The binder covered a mostly helical surface of its target, a PIN domain-containing protein from Nostocales, where nonpolar side chains lay among acidic and polar ones. It was a nanobody of 114 residues, with three binding loops, CDR1 to CDR3.

Target sequence: MPSALLDACVLFPMYLRDTLLSTAEAGLYVPYWSQNILDEAMSNLILKGKVSVEQAQNLQQTLKAAFPEAMVTVLAELEAVMTNNPKDRHVLAAAVMAKASIIVTHNLTDFDANALTPWEIKAF

Starting binder: QVQLVESGGGLVQAGGSLRLSCAASGSTLSRYLNGWYRQAPGKQRELVAAILHYGEIRYADSVKGRFTLSRDNAKNTVYLQMNSLKPEDTAVYYCNVFRANNYWGQGTQVTVSS

A model of the two together, with the target as the first chain:
């Protein structure tokens, strides 16, 4: 069963998030995220006016409760050695910590092949 | 846990300026959403300005061009420079940080007189 690290940008839109998580609940893949990824997704929802701060907190709690094994702790030392776009190094590091072979993201250019190949990770 | 301390509020005449400060402890602000909200008596708390970790800033339409949000990462402090103040800006101003949880300061009163 494939393991995938979900980037904040695919968790931000409700439609895409619901589709990805329904697929995971059906047992078709194993999802992972870090606290930083959840914070980034929720912060974007707040900034874009899609949810209140309280609604974002509730959504985050709901995601954690529904997928308690999805949370990955990211080592700062690992993040520091990533060579992709600096703003997304925490995402690549999370995928490495999770031993995920896939990153699901809209930001493919931020995950260049040279940065991913050493870890045997593909971005989609 | 994150603790937030606001300062810089007070009484000012219309057209005047104030600078609000929000000092954080227990967390590094530069990785998360930092913002200012305000609440006038009998009204809902509303967003004034917020800044993301990569510097994207959003202002409420009512304050654009008059208020400037900035962050000093070395001091772990977010500032709201408020210029050309109007009586309708009168409110309690709250600092907020969204990081795993939702953290609020105690608020600082801003009163703008005619």
């Amino acid at each position: 069963m494939p393991s995938a690290l979900l980037d904040a940008c695919v968790l931000f839109p409700m439609y895409l998030r619901d589709t990805l998580l329904s697929t995971a609940e059906a047992g078709l893949y194993v999802p992972y995220w870090s606290q930083n990824i959840l914070d980034e997704a929720m912060s974007n929802l707040i900034l874009k006016g899609k949810v209140s701060v309280e609604q974002a907190q509730n959504l985050q709690q709901t995601l954690k409760a529904a997928f308690p094994e999805a949370m990955v702790t990211v080592l700062a030392e690992l993040e520091a050695v990533m060579t992709n776009n600096p703003k997304d190094r925490h995402v690549l590091a999370a995928a490495v910590m999770a031993k995920a072979s896939i990153i699901v993201t809209h930001n493919l250019t931020d995950f260049d092949a040279n940065a991913l190949t050493p870890w045997e990770i593909k971005a989609f | 846990q994150v603790q937030l301390v606001e300062s810089g509020g007070g009484l000012v005449q219309a057209g005047g300026s104030l600078r609000l400060s929000c000092a954080a402890s227990g967390s590094t602000l530069s990785r998360y959403l930092n913002g200012w909200y305000r609440q006038a008596p009998g009204k809902q708390r509303e967003l004034v300005a917020a800044i993301l970790h990569y510097g994207e800033i959003r202002y409420a339409d009512s304050v654009k061009g008059r208020f400037t949000l900035s962050r000093d990462n070395a001091k772990n402090t977010v500032y709201l420079q408020m210029n050309s103040l109007k009586p309708e800006d009168t409110a309690v101003y709250y600092c907020n940080v969204f990081r795993a949880n939702n953290y609020w300061g105690q608020g600082t009163q801003v009163t703008v007189s005619s």

All structures and binding effects described here were computed, and none was measured in a laboratory. Residues are numbered sequentially along each chain, without an antibody numbering scheme. Each mutant was made from, and compared with, the baseline, meaning the best design up to that point.

## Mutant 1: position 52

Asparagine went in place of the binder's Leu52, a CDR2 residue that lay against target Ser43 and Leu47. The mutant was predicted to be a far better binder and became the baseline. Asn52 touched only Leu47, but its neighbours shifted: binder Tyr54 traded a hydrogen bond to the target's Lys87 backbone for one to Glu40, and binder Arg58 moved its backbone partner from target Leu47 to Ile46. The smaller, polar side chain may have let the loop settle more favorably.

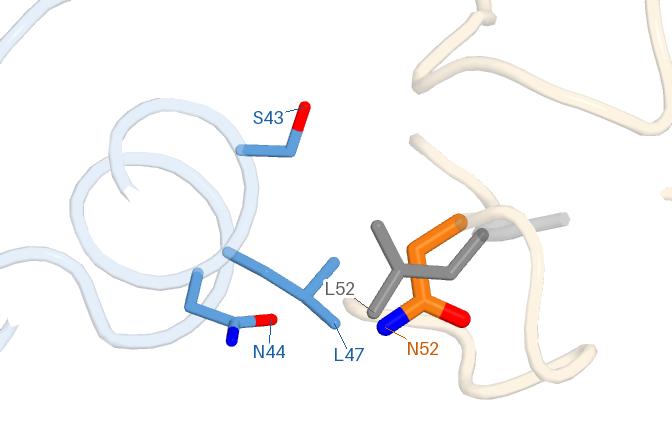
Asparagine in place of Leu52, with the old side chain gray, the new one orange, and target Ser43, Asn44 and Leu47 blue. Throughout, dashed lines are the polar contacts of just the one model drawn; the description keeps to bonds found in a majority of the models.

## Mutant 2: positions 33 and 100

Proline went in place of Leu33 in CDR1, which touched target Ser43 and Ile46, and arginine in place of Ala100 in CDR3, which touched target Gln35 and hydrogen-bonded through its backbone to Asp39. Predicted binding was much weaker. No reliable pose emerged, so either backbone strain from proline or crowding by arginine could have been responsible.

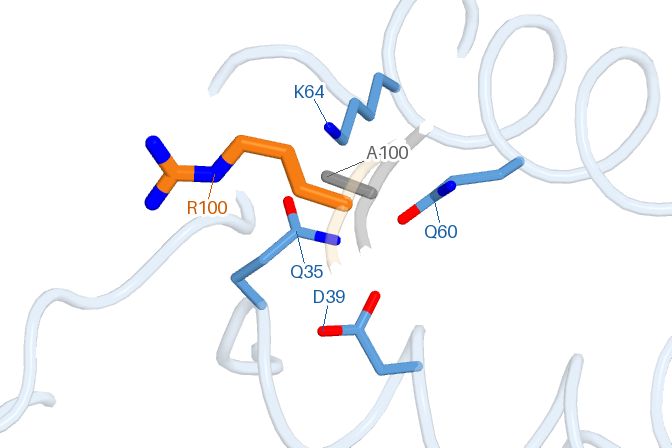
Arginine in place of Ala100, with target Gln35, Asp39, Gln60 and Lys64.

## Mutant 3: position 58

Tyrosine was put in place of Arg58 in CDR2, which touched target Leu47 and hydrogen-bonded to the Ile46 backbone. The modelled complex showed severely impaired binding. Tyr58 kept the Leu47 contact but lost the bond. A rigid, uncharged ring probably suited this helix end poorly, since exposed backbone carbonyls favor positive donors.

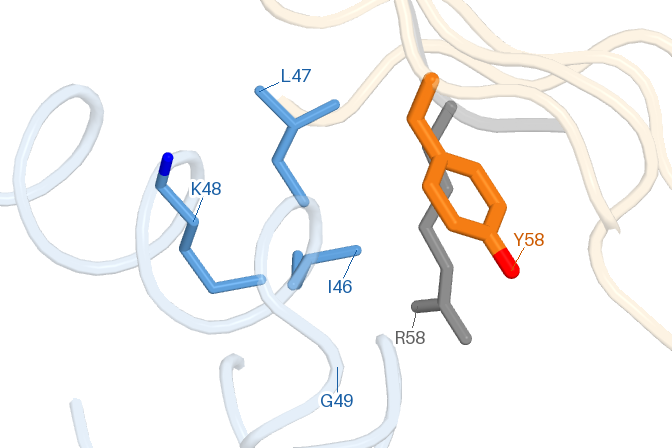
Tyrosine in place of Arg58, with target Ile46, Leu47, Lys48 and Gly49.

## Mutant 4: positions 54 and 100

Arginine went in place of Tyr54 in CDR2, which hydrogen-bonded to target Glu40 and touched Lys87, and proline in place of Ala100, the partner of target Gln35 and Asp39. The predicted hold was far looser. The binder could not be placed with confidence. Proline lacks a backbone amide hydrogen and arginine might repel Lys87, but neither effect was isolated.

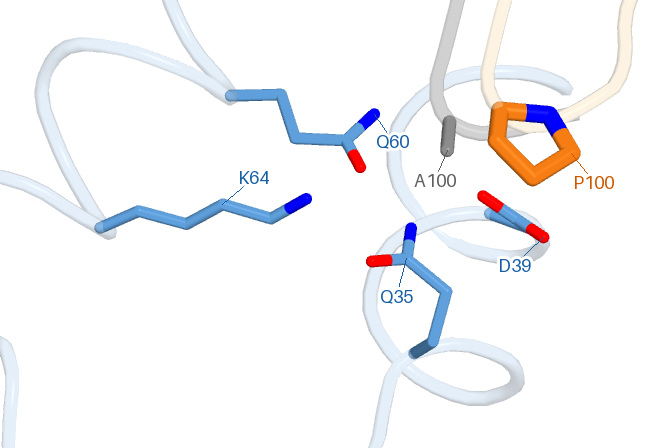
Proline in place of Ala100, with target Gln35, Asp39, Gln60 and Lys64.

## Mutant 5: position 58

Lysine was introduced in place of Arg58, which contacted target Leu47 and the Ile46 backbone. Binding was expected to weaken. Lys58 still touched Leu47 but made no hydrogen bond, suggesting that the charge alone did not fully replace arginine in this baseline.

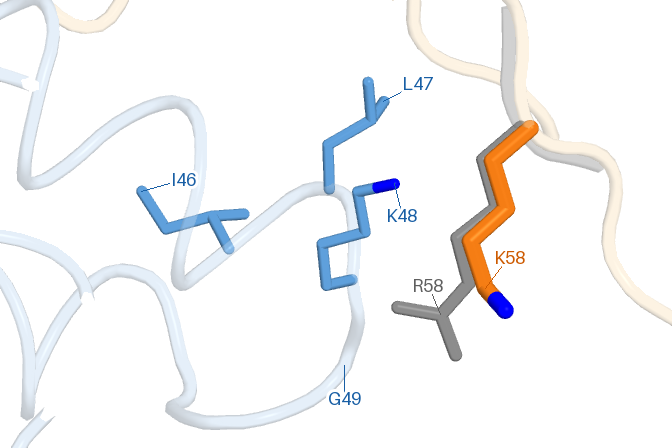
Lysine in place of Arg58, with target Ile46, Leu47, Lys48 and Gly49.

## Mutant 6: positions 33 and 54

Proline in place of Leu33, which touched target Ser43 and Ile46, was paired with arginine in place of Tyr54, which touched target Glu40 and Lys87. The mutant was predicted to be a far poorer binder. Its pose was again uncertain. Since Ala100 was intact, at least one of these two mutations was apparently disruptive without help from that position.

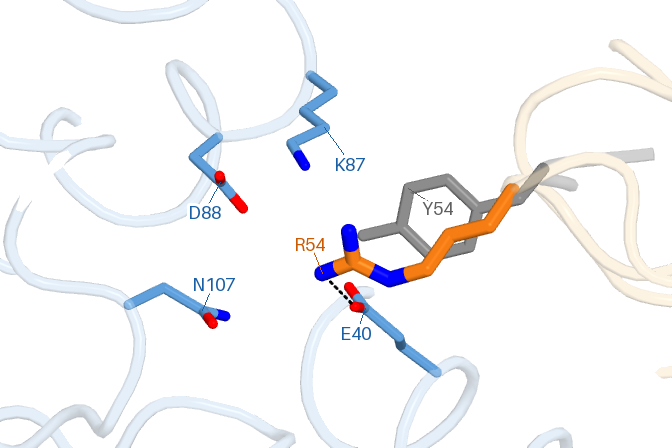
Arginine in place of Tyr54, with target Glu40, Lys87, Asp88 and Asn107.

## Mutant 7: positions 98 and 101

In CDR3, leucine went in place of Phe98, which rested on target Met42, Ile46, Ala56 and Gln57, and serine in place of Asn101, which hydrogen-bonded to Gln57. Computed binding was much weaker. Leu98 reached only Met42, and Ser101 merely grazed Gln57. Both smaller side chains probably left the interface underfilled, though their shares could not be separated.

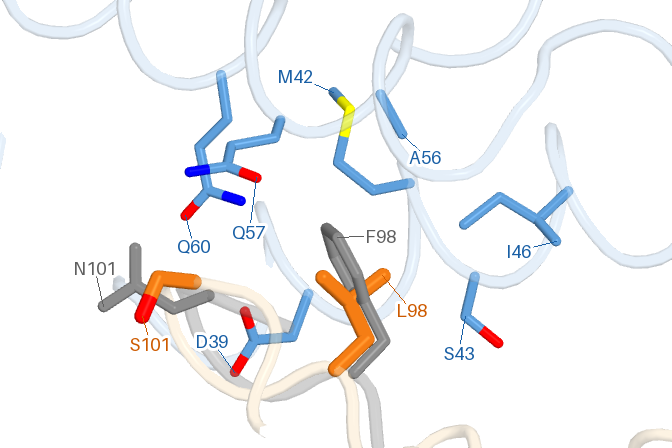
Leucine in place of Phe98 and serine in place of Asn101, with target residues including Met42, Ile46, Ala56 and Gln57.

## Mutant 8: positions 58 and 102

Methionine went in place of Arg58, the partner of target Ile46 and Leu47, and tyrosine in place of Asn102 in CDR3, which hydrogen-bonded to target Gln57 and the Val53 backbone. The complex showed greatly impaired binding in the prediction. Met58 touched Leu47, and Tyr102 lay against target Val53, Glu54 and Gln57. Both positions had lost their hydrogen bonds, for which the added packing apparently did not compensate.

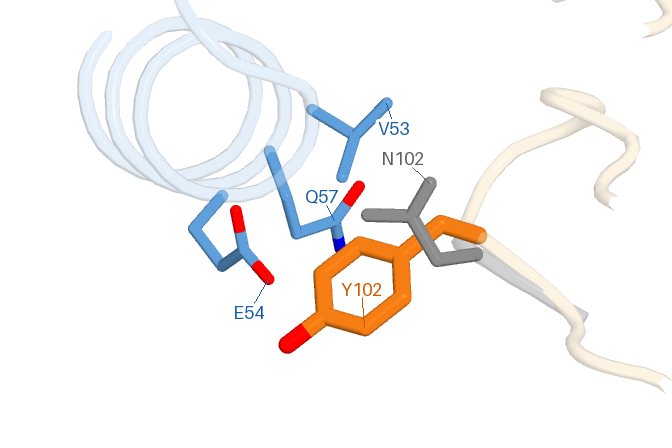
Tyrosine in place of Asn102, with target Val53, Glu54 and Gln57.

## Mutant 9: position 32

Glutamate was put in place of Tyr32 in CDR1, which only brushed target Asn36 and Asp39. The predicted hold remained about as it was, and the baseline was kept. Glu32 made no lasting contact, so the position probably contributed little.

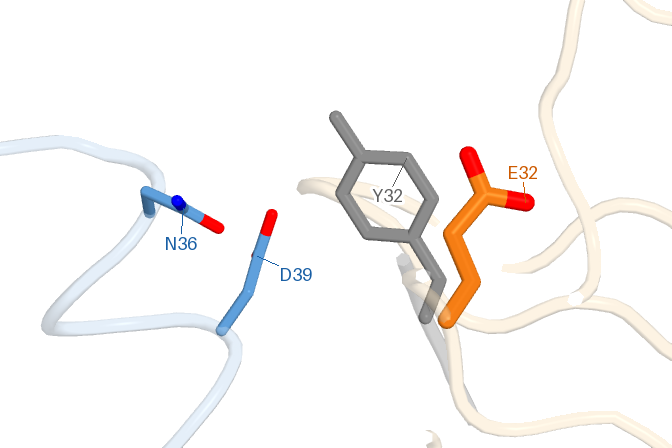
Glutamate in place of Tyr32, with target Asn36 and Asp39.

## Mutant 10: positions 33 and 100

Phenylalanine went in place of Leu33, which touched target Ser43 and Ile46, and glycine in place of Ala100, which contacted target Gln35 and Asp39. Binding was expected to improve, and this mutant became the baseline. Phe33 extended its reach to target Leu47 and Val53, while Gly100 gave up Gln35 but kept the backbone bond to Asp39. Binder Asn52 gained a hydrogen bond to target Asn44, and binder Tyr54 lost its bond to Glu40. Fuller coverage of the nonpolar patch was a plausible cause, although glycine may also have helped.

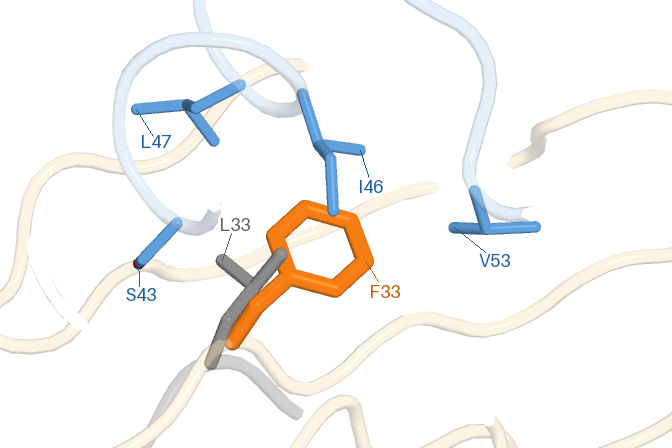
Phenylalanine in place of Leu33, with target Ser43, Ile46, Leu47 and Val53.

## Mutant 11: position 31

Aspartate went in place of Arg31 in CDR1, which formed a salt bridge with target Glu79. The result was predicted to be a poorer binder. Asp31 found no stable partner, and reversing the charge probably removed an attraction to the acidic surface.

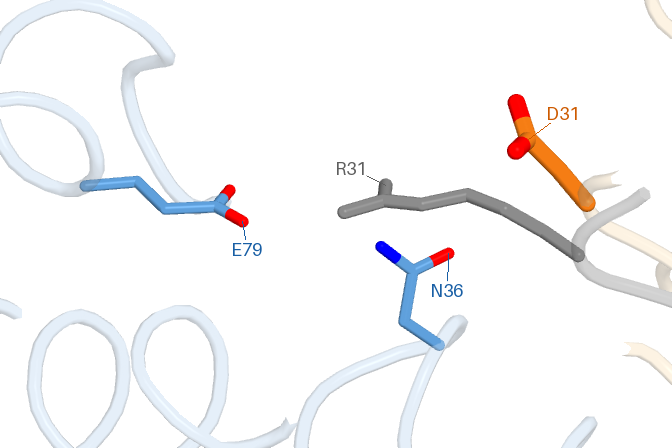
Aspartate in place of Arg31, with target Asn36 and Glu79.

## Mutant 12: positions 53 and 101

Tyrosine went in place of His53 in CDR2, which touched target Glu40 and hydrogen-bonded to Ser43, and glutamate in place of Asn101, which hydrogen-bonded to target Gln57. Predicted binding was stronger, and both mutations entered the baseline. Tyr53 kept the Glu40 contact and a backbone bond to Ser43, and added a hydrogen bond to target Asn36. Binder Tyr54 regained its bond to Glu40, while Glu101 simply rested on Gln57. The longer reach of tyrosine may explain the gain, but it was not tested alone.

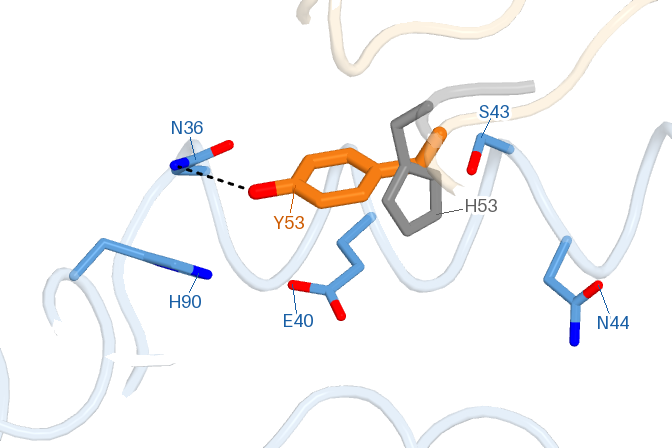
Tyrosine in place of His53, with target Asn36, Glu40, Ser43, Asn44 and His90.

## Mutant 13: positions 55 and 98

Alanine went in place of Gly55 in CDR2, which had no regular target contact, and tryptophan in place of Phe98, which now touched target Met42, Ile46, Ala56, Gln57 and Gln60. The modelled complex showed impaired binding. Ala55 stayed clear of the target, and Trp98 added a hydrogen bond to target Asp39. However, binder Phe33 left target Val53 and binder Glu101 left Gln57. The larger ring may have displaced them, or alanine may have strained its loop.

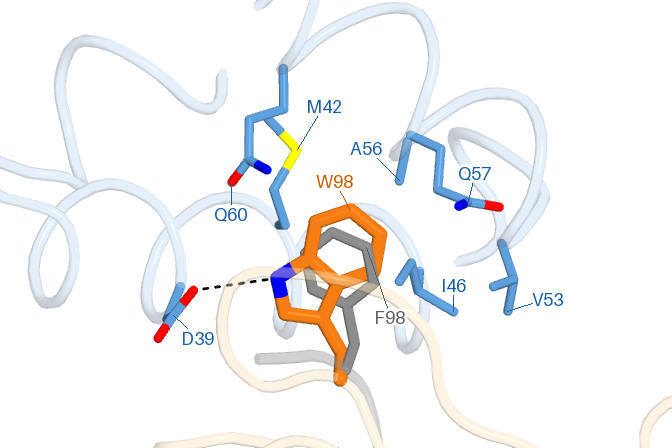
Tryptophan in place of Phe98, with target residues including Asp39, Met42, Ile46 and Gln57.

## Mutant 14: positions 98 and 102

Tryptophan in place of Phe98, from the patch around target Met42, was combined with serine in place of Asn102, which hydrogen-bonded to target Val53 and Gln57. The computed hold was essentially unchanged, and neither mutation was kept. Trp98 again bonded to target Asp39, while Ser102 made only glancing contacts. Gains and losses may have cancelled, or serine may have eased crowding.

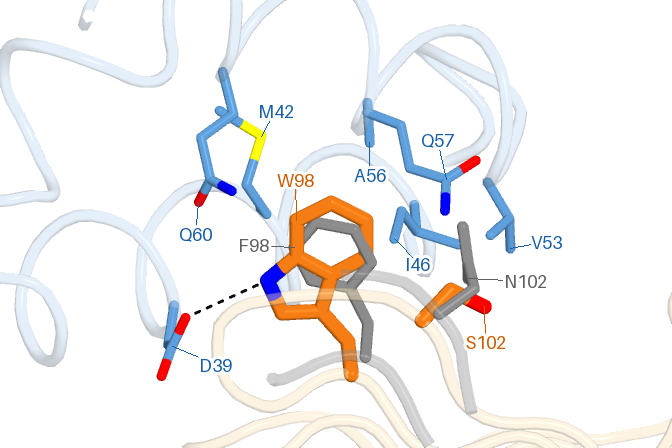
Tryptophan in place of Phe98 and serine in place of Asn102, with target residues including Asp39, Val53 and Gln57.

## Mutant 15: positions 58 and 98

Lysine went in place of Arg58, now hydrogen-bonded to the target's Leu47 backbone, and tryptophan in place of Phe98, which lay on target Met42 and Ile46. Binding was expected to weaken. Lys58 lost the bond. Trp98 gained one to target Asp39, but binder Phe33, Glu101 and Asn102 each lost a contact, again suggesting crowding.

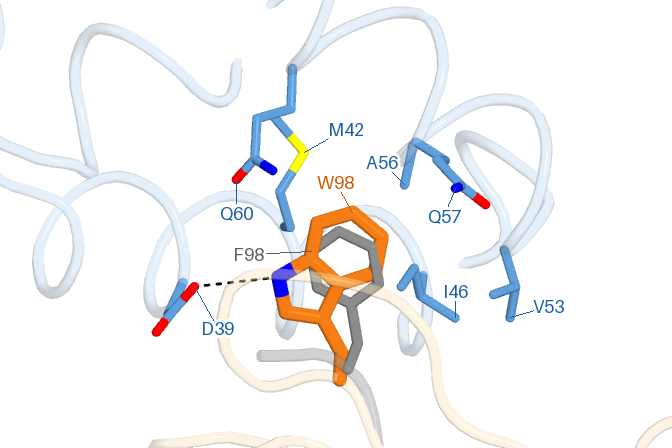
Tryptophan in place of Phe98, with target residues including Asp39, Met42, Val53 and Gln57.

## Mutant 16: positions 52 and 58

Methionine went in place of Asn52, which touched target Ser43 and Leu47 and hydrogen-bonded to Asn44, and glutamine in place of Arg58, bonded to the Leu47 backbone. This was predicted to be a far poorer binder. Both new residues kept the packing but lost the hydrogen bonds, and binder Tyr53 lost its bond to target Asn36. Either the bulk at 52 or the missing charge at 58 could have unsettled CDR2.

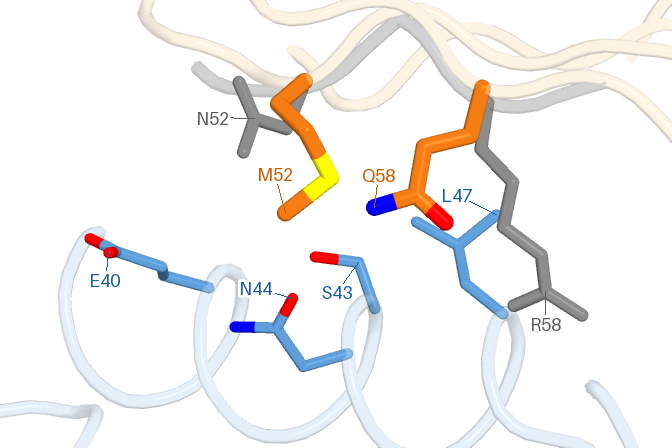
Methionine in place of Asn52 and glutamine in place of Arg58, with the old binder laid onto the new pose beside target Glu40, Ser43, Asn44 and Leu47.

## Mutant 17: positions 29 and 58

Phenylalanine went in place of Leu29 in CDR1, which had no persistent target contact, and lysine in place of Arg58, the partner of target Leu47. Predicted binding was about the same, so the baseline stood. Phe29 stayed off the target, and Lys58 touched Leu47 without a hydrogen bond, suggesting that this bond mattered little here.

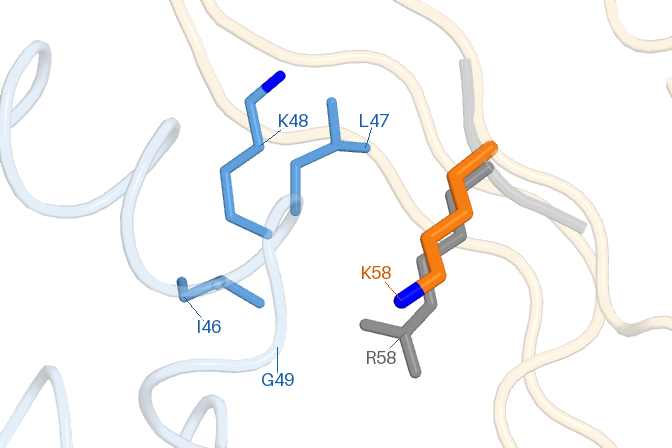
Lysine in place of Arg58, with target Ile46, Leu47, Lys48 and Gly49.

## Mutant 18: positions 98 and 99

Tryptophan went in place of Phe98, on the patch around target Met42, and tyrosine in place of Arg99, which grazed target Asp39. The complex showed severely impaired binding in the prediction. Trp98 bonded to Asp39 and Tyr99 only skimmed it, while binder Phe33 lost target Ser43, Ile46 and Leu47. Disturbed packing, or the loss of a positive charge near Asp39, may have been responsible.

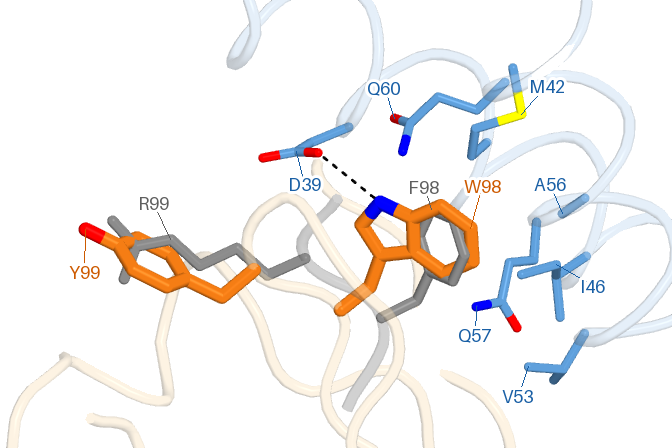
Tryptophan in place of Phe98 and tyrosine in place of Arg99, with target residues including Asp39, Met42 and Ile46.

## Mutant 19: position 58

Lysine alone was put in place of Arg58, which touched target Leu47 and hydrogen-bonded to its backbone. The predicted hold stayed about as it was, and arginine was retained. Lys58 kept the packing and lost the bond. The same mutation had been costly in mutant 5, so its effect apparently depended on the surrounding interface. Its neutrality here also implicated tryptophan, alone or with lysine, in the decline of mutant 15.

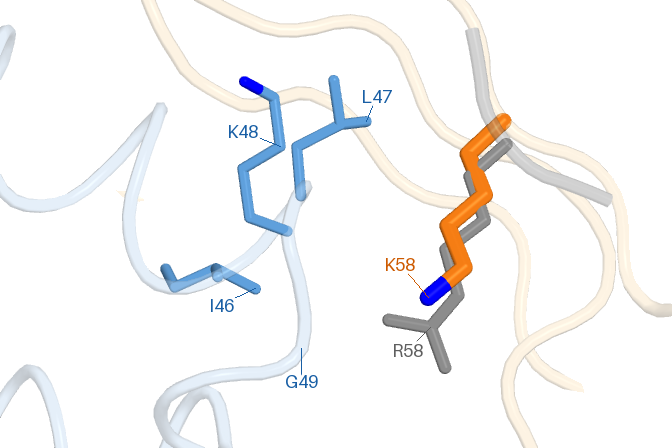
Lysine in place of Arg58, with target Ile46, Leu47, Lys48 and Gly49.

## The final design

The best design was mutant 12, carrying Phe33, Asn52, Tyr53, Gly100 and Glu101. It was predicted to bind far better than the starting nanobody, with a confidently modelled interface.

Final binder: QVQLVESGGGLVQAGGSLRLSCAASGSTLSRYFNGWYRQAPGKQRELVAAINYYGEIRYADSVKGRFTLSRDNAKNTVYLQMNSLKPEDTAVYYCNVFRGENYWGQGTQVTVSS

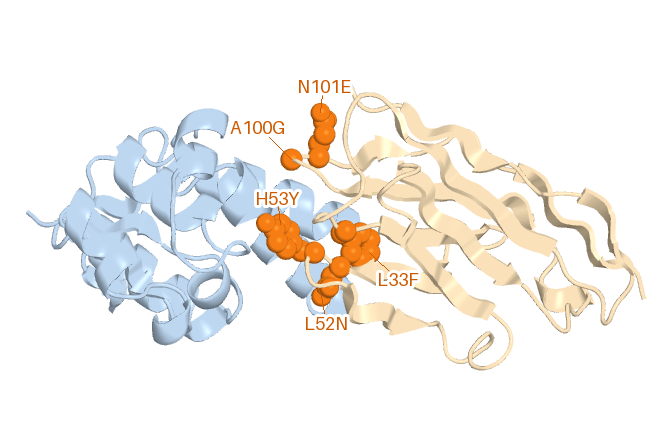
The whole final complex, with the target pale blue, the binder pale orange and the side chains that differ from the start as orange spheres.

## What the target wants

The predictions favored aromatic rings at binder positions 33 and 98, covering target Met42, Ile46, Leu47, Val53 and Ala56. Phenylalanine suited both. No mutant with leucine or tryptophan at 98 improved on its baseline, despite tryptophan's extra hydrogen bond.

Around this core, they favored hydrogen-bonding side chains in the binder: a compact asparagine at 52 facing target Asn44, tyrosines at 53 and 54 facing target Asn36 and Glu40, and asparagine at 102 facing target Val53 and Gln57. A small residue at 100 preserved the backbone bond to target Asp39. Position 58 did best with a positive charge near target Leu47, arginine more dependably than lysine, while position 32 tolerated change.

The predictions argued against aspartate at binder position 31 and uncharged residues at 58. Proline at 33 or 100 and arginine at 54 or 100 also appeared best avoided, although these were tested only in pairs.